# Fitting a nanobody to a charged helical surface

A helical surface crowded with charged side chains poses a chemical problem: water already solvates it well, so a binder must replace that water with suitable partners while finding what nonpolar surface it can. The target here was prefoldin subunit beta from a Candidatus Helarchaeota archaeon, and the binder was a nanobody. All structures and binding outcomes described here came from computation, not measurement.

Target sequence: MAKISPQMQQNLIQLQQLQQKMEILVTQRLQLDRELKETERALAELEPLDANALVYKTIGAILVKANRDKVKEELNDRKETLDMRIKTIMRQEERAKNDLEEKRKVVQAALQQSQVGGMGGGFPGPM

Starting nanobody: QVQLQESGGGLVQPGGSLRLSCAASGTTVRVNEMGWYRQAPGKERELVASIDYEGDTAYAESVEGRFTISRDNVKNTLYLQMNSLKPEDTAMYYCRDLTTLSWGQGTQVTVSS

Residues are numbered sequentially along each chain, without an antibody numbering scheme.

The site ran from the target's acidic E73, E74, D77 and E80, through T81 and M84, to its basic R85, R91 and R95. In the starting model, the nanobody's CDR3 lay at the acidic end, framework residue L47 covered the middle, and CDR2 and nearby framework residues met the arginines. Each variant was compared with the baseline, meaning the best design up to that point.

## 1. L101Q

Replacing L101 in CDR3 with glutamine gave a poorer predicted binder. Both side chains packed against the target's E74, so the contacts did not explain the difference. Leucine may simply have been better at covering the nonpolar stem of that glutamate.

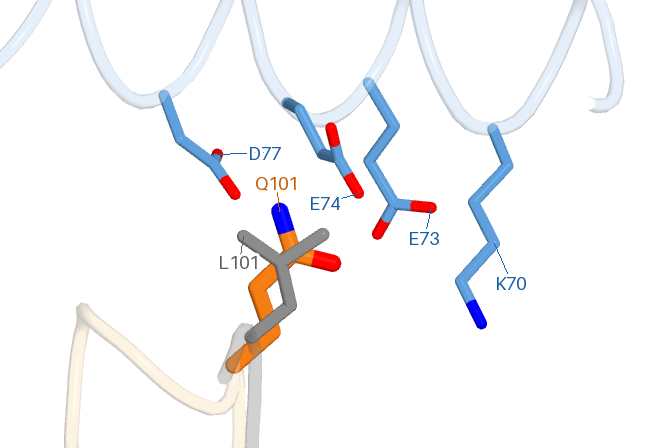
L101Q near target K70, E73, E74 and D77, with the old side chain gray, the new one orange and target residues blue. Here and below, any dashes link polar atoms that lie close in one sampled model; the text goes by what most predictions agree on, which may be fewer bonds.

## 2. D52F

The CDR2 change D52F was predicted to be very damaging. The aspartate had formed a salt bridge with the target's R85, whereas the variant could not be placed reliably on the target. Losing the charge while adding a bulky ring may have been more than this version of the interface could absorb.

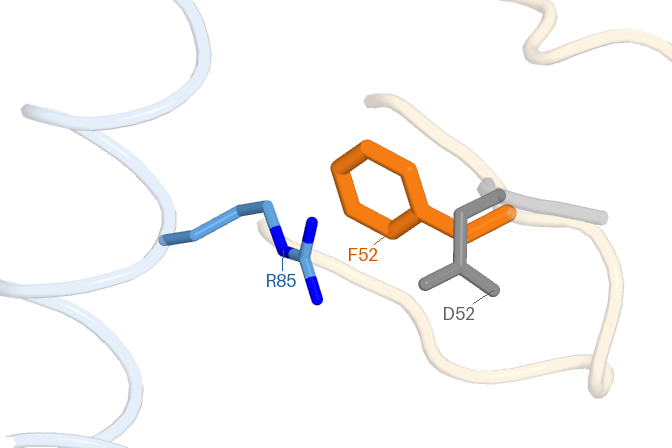
D52F, overlaid on the baseline pose, beside target R85.

## 3. E33F

Phenylalanine in place of E33 in CDR1 was predicted to destabilize the complex severely. The glutamate had only grazed the target's R78, T81 and R85, yet no convincing binding arrangement remained without it. An acid between two arginines can contribute through longer-range attraction, which a neutral ring would forfeit.

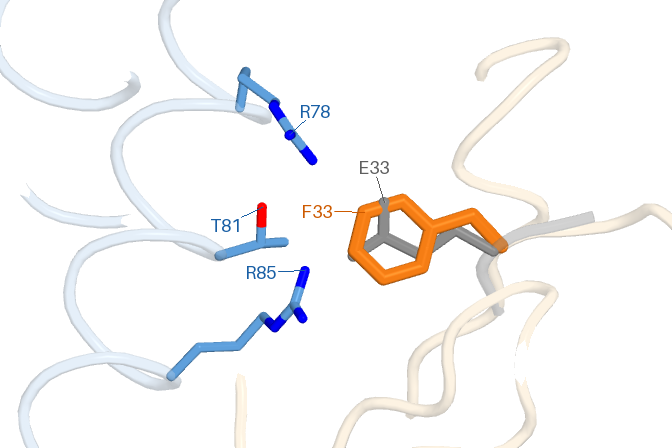
E33F, overlaid on the baseline pose, with target R78, T81 and R85.

## 4. S50V

S50V, in CDR2, produced a much poorer predicted binder. Serine had made only slight contact with the target's M84 and R85, and the valine variant had no dependable pose. Valine both adds bulk and removes a hydroxyl, and this comparison could not separate the two effects.

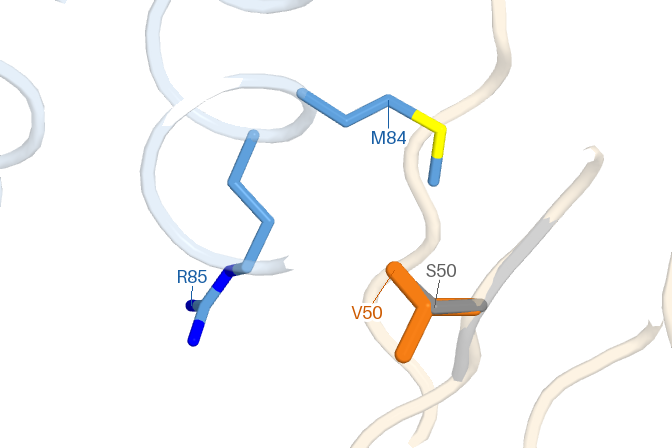
S50V, overlaid on the baseline pose, near target M84 and R85.

## 5. Y59W

Exchanging Y59 in CDR2 for tryptophan was predicted to stabilize the complex. The backbone hydrogen bonds to the target's T88 and R91 persisted, and the larger ring added packing against T88, a plausible source of the gain. The nanobody's E33 also acquired a hydrogen bond to target T81. This variant became the baseline.

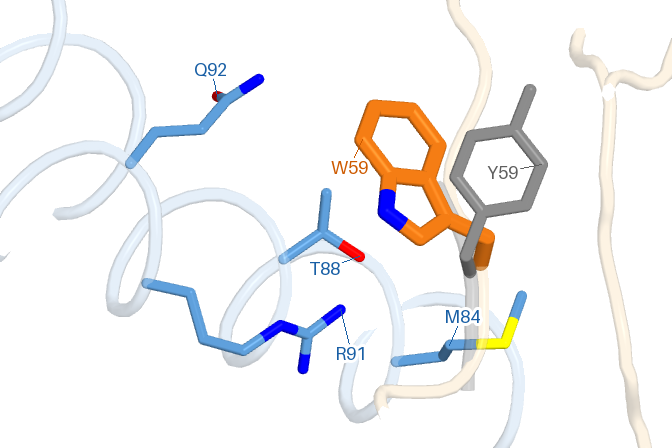
Y59W with target M84, T88, R91 and Q92.

## 6. L101E

A glutamate at position 101 was predicted to be very harmful. Leucine had rested against the target's E73 and E74, but the variant yielded no trustworthy model of the complex. Repulsion between the new carboxylate and this acidic patch was the likely cause.

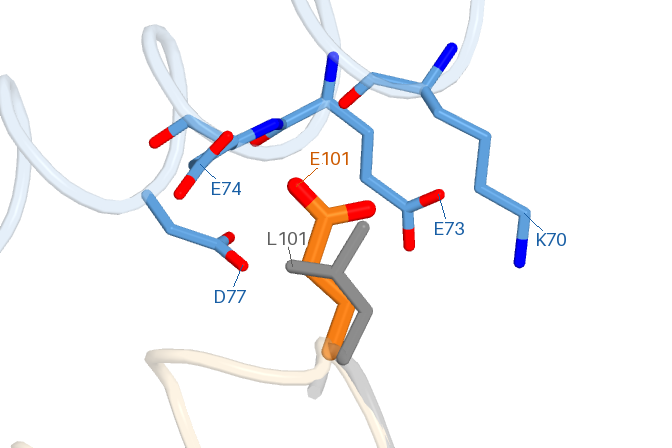
L101E, overlaid on the baseline pose, near target K70, E73, E74 and D77.

## 7. D56W

The CDR2 change D56W was predicted to be tolerated, with no clear gain. It traded a salt bridge with the target's R85 for packing against I24 and Q28, outside the main site. Packing shifted elsewhere, and the nanobody lost both the hydrogen bond from E33 to target T81 and the salt bridge from R96 to target E73. Gains and losses apparently cancelled, and the baseline kept D56.

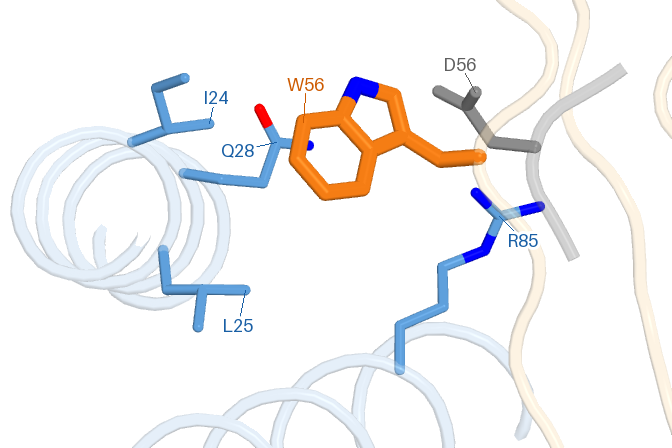
D56W with target I24, L25, Q28 and R85.

## 8. W59E

Changing W59 to glutamate was predicted to be harmful. The backbone still bonded to the target's T88 and R91, but the packing on T88 disappeared, as did the bond between nanobody E33 and target T81. Although R91 was close, the new acid formed no salt bridge with it.

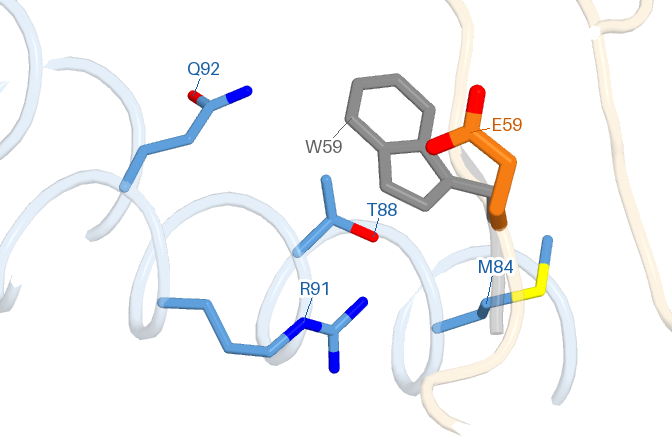
W59E with target M84, T88, R91 and Q92.

## 9. W59N

With asparagine at position 59, the nanobody was a poorer predicted binder. This small, neutral residue also kept the backbone bonds and lost the packing on target T88. That pointed to the missing ring, more than to charge, as the difficulty.

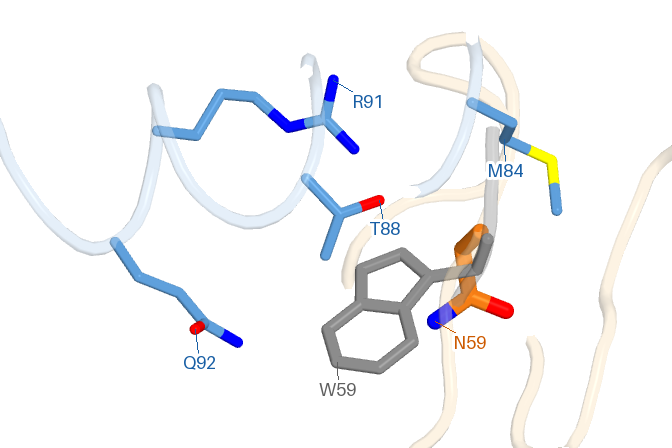
W59N with target M84, T88, R91 and Q92.

## 10. W59V

W59V was predicted to destabilize the complex. The backbone bonds survived, but valine did not pack on the target's T88, and new contact there from the nanobody's A58 did not compensate. Hydrophobicity alone thus seemed insufficient: of the residues tried at position 59, only tryptophan packed against T88.

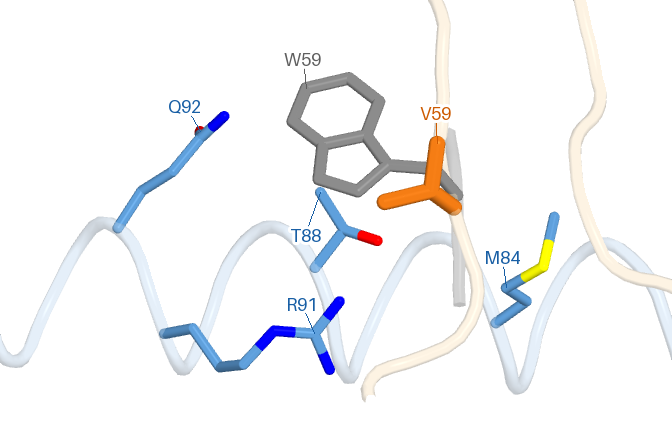
W59V with target M84, T88, R91 and Q92.

## 11. S50V

In the baseline carrying W59, S50V was again predicted to be very damaging. Serine had lightly brushed the target's T81 and M84, and with valine the binding arrangement became uncertain. Sparse contacts evidently did not mean that a position was free to vary.

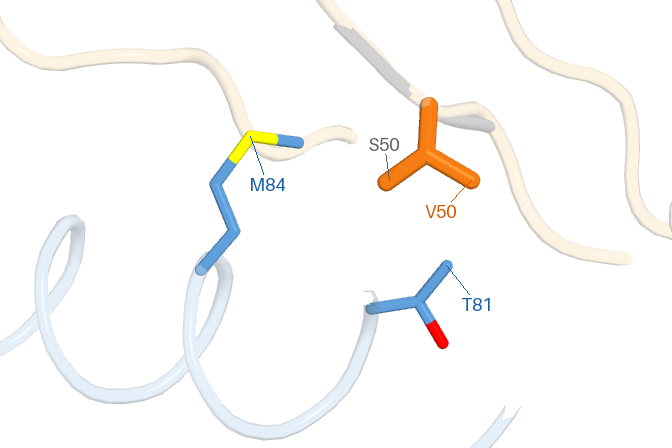
S50V, overlaid on the baseline pose, near target T81 and M84.

## 12. S50T

Threonine at position 50 was predicted to be advantageous. Its own contacts with the target's T81, M84 and R85 were slight, but the nanobody's contacts around R85 reorganized. E33 gained a salt bridge to that arginine, D56 gained a backbone hydrogen bond, and D52 exchanged its salt bridge for packing.

Threonine has nearly the shape of valine but retains a hydroxyl, which suggested that valine's problem had been lost polarity more than size. S50T joined Y59W in the baseline.

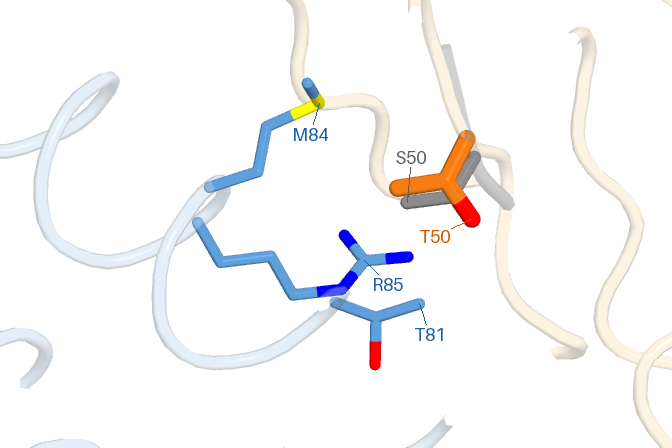
S50T with target T81, M84 and R85.

## 13. D52N

D52N was predicted to be harmless, though no improvement. Aspartate had packed against the target's R85, and asparagine made only marginal contact. With the nanobody's E33 now pairing with that arginine, the charge at position 52 was probably dispensable. The change was not carried forward.

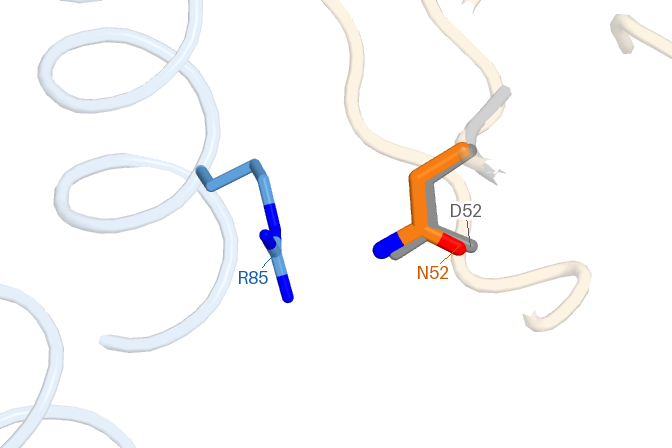
D52N beside target R85.

## 14. L101R

Arginine at position 101 left predicted binding essentially unchanged. Leucine had packed on the target's K70, E73 and E74. Arginine packed only on E73 but formed salt bridges with E73 and D77. Meanwhile, the nanobody's R96 lost its bridge to E73, and its L98 shifted from target D77 to T81. The new charge seemed partly to take over an existing role, and L101 was retained.

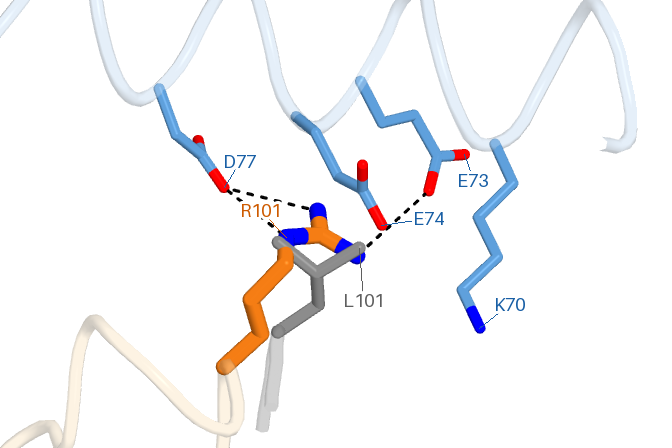
L101R with target K70, E73, E74 and D77.

## 15. L98Y

The CDR3 change L98Y made a better predicted binder. Leucine had packed on the target's D77, whereas tyrosine spanned both D77 and T81. The nanobody's framework residue Y37 also gained packing and a hydrogen bond with target E80. A broad ring with a polar tip plausibly suited this partly polar surface, and the change entered the baseline.

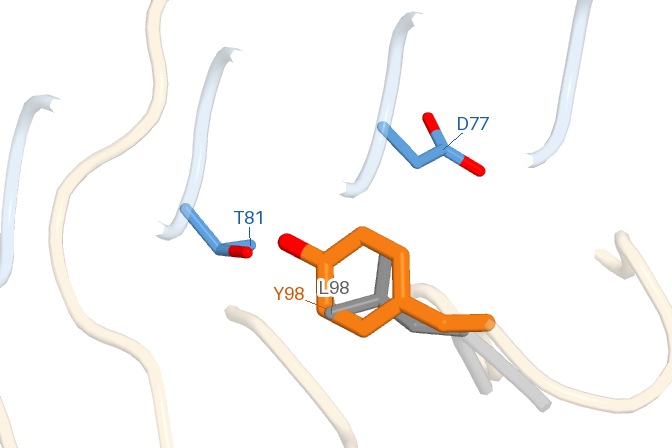
L98Y with target D77 and T81.

## 16. D52Y

D52Y was predicted to be tolerated, without a clear benefit. Tyrosine kept the packing on the target's R85, added packing on T81 and hydrogen-bonded to the T81 backbone. The nanobody's E54 and D56 gained salt bridges to R85, although D56 lost its backbone bond there.

The contrast with D52F could have reflected the hydroxyl, the altered baseline or both, since D52 no longer supplied a salt bridge. The baseline kept its aspartate.

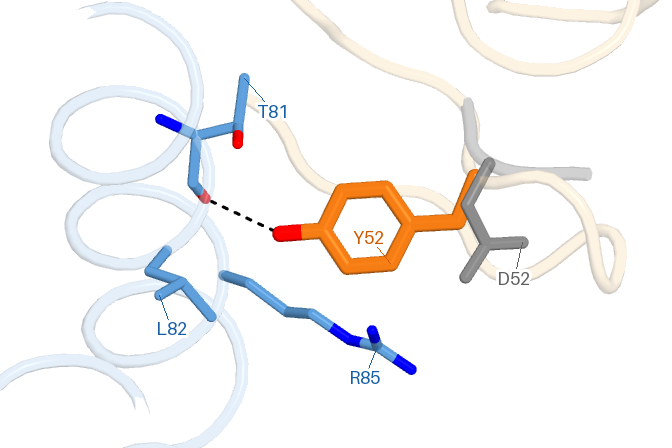
D52Y with target T81, L82 and R85.

## What the predictions favor at this site

The best design combined Y59W, S50T and L98Y. It was a much better predicted binder than the starting nanobody, and its interface was modelled with confidence.

Final nanobody: QVQLQESGGGLVQPGGSLRLSCAASGTTVRVNEMGWYRQAPGKERELVATIDYEGDTAWAESVEGRFTISRDNVKNTLYLQMNSLKPEDTAMYYCRDYTTLSWGQGTQVTVSS

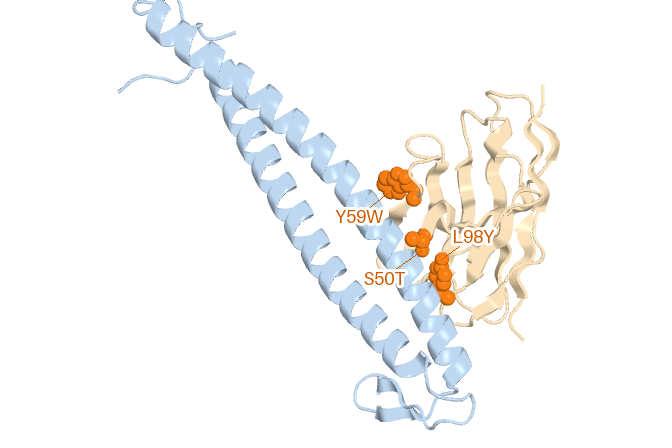
The final complex, with the target pale blue, the nanobody pale orange and side chains that differ from the start shown as orange spheres.

The predictions favored matching charge at each end of the site. At the acidic end, the nanobody's R96 paired with target E73 and D77, while position 101 accepted leucine or arginine. Toward the basic end, its E33 paired with target R78 and R85, and its E64 with R91 and R95. In between, its L47 and A58 covered target M84, and Y37 bonded to E80. Of these positions, only 33 and 101 were varied, so the other roles rested on modelled contacts alone.

The favored additions were tryptophan at position 59 to cover target T88, tyrosine at 98 to span D77 and T81, and a small hydroxyl-bearing residue at 50, preferably threonine. Position 52 accepted asparagine or tyrosine in designs where E33 paired with R85, but extra contacts there, or from tryptophan at 56, brought no predicted gain. The models argued against glutamine and especially glutamate at 101, smaller side chains at 59, valine at 50, and phenylalanine in place of the starting design's acids at 33 and 52.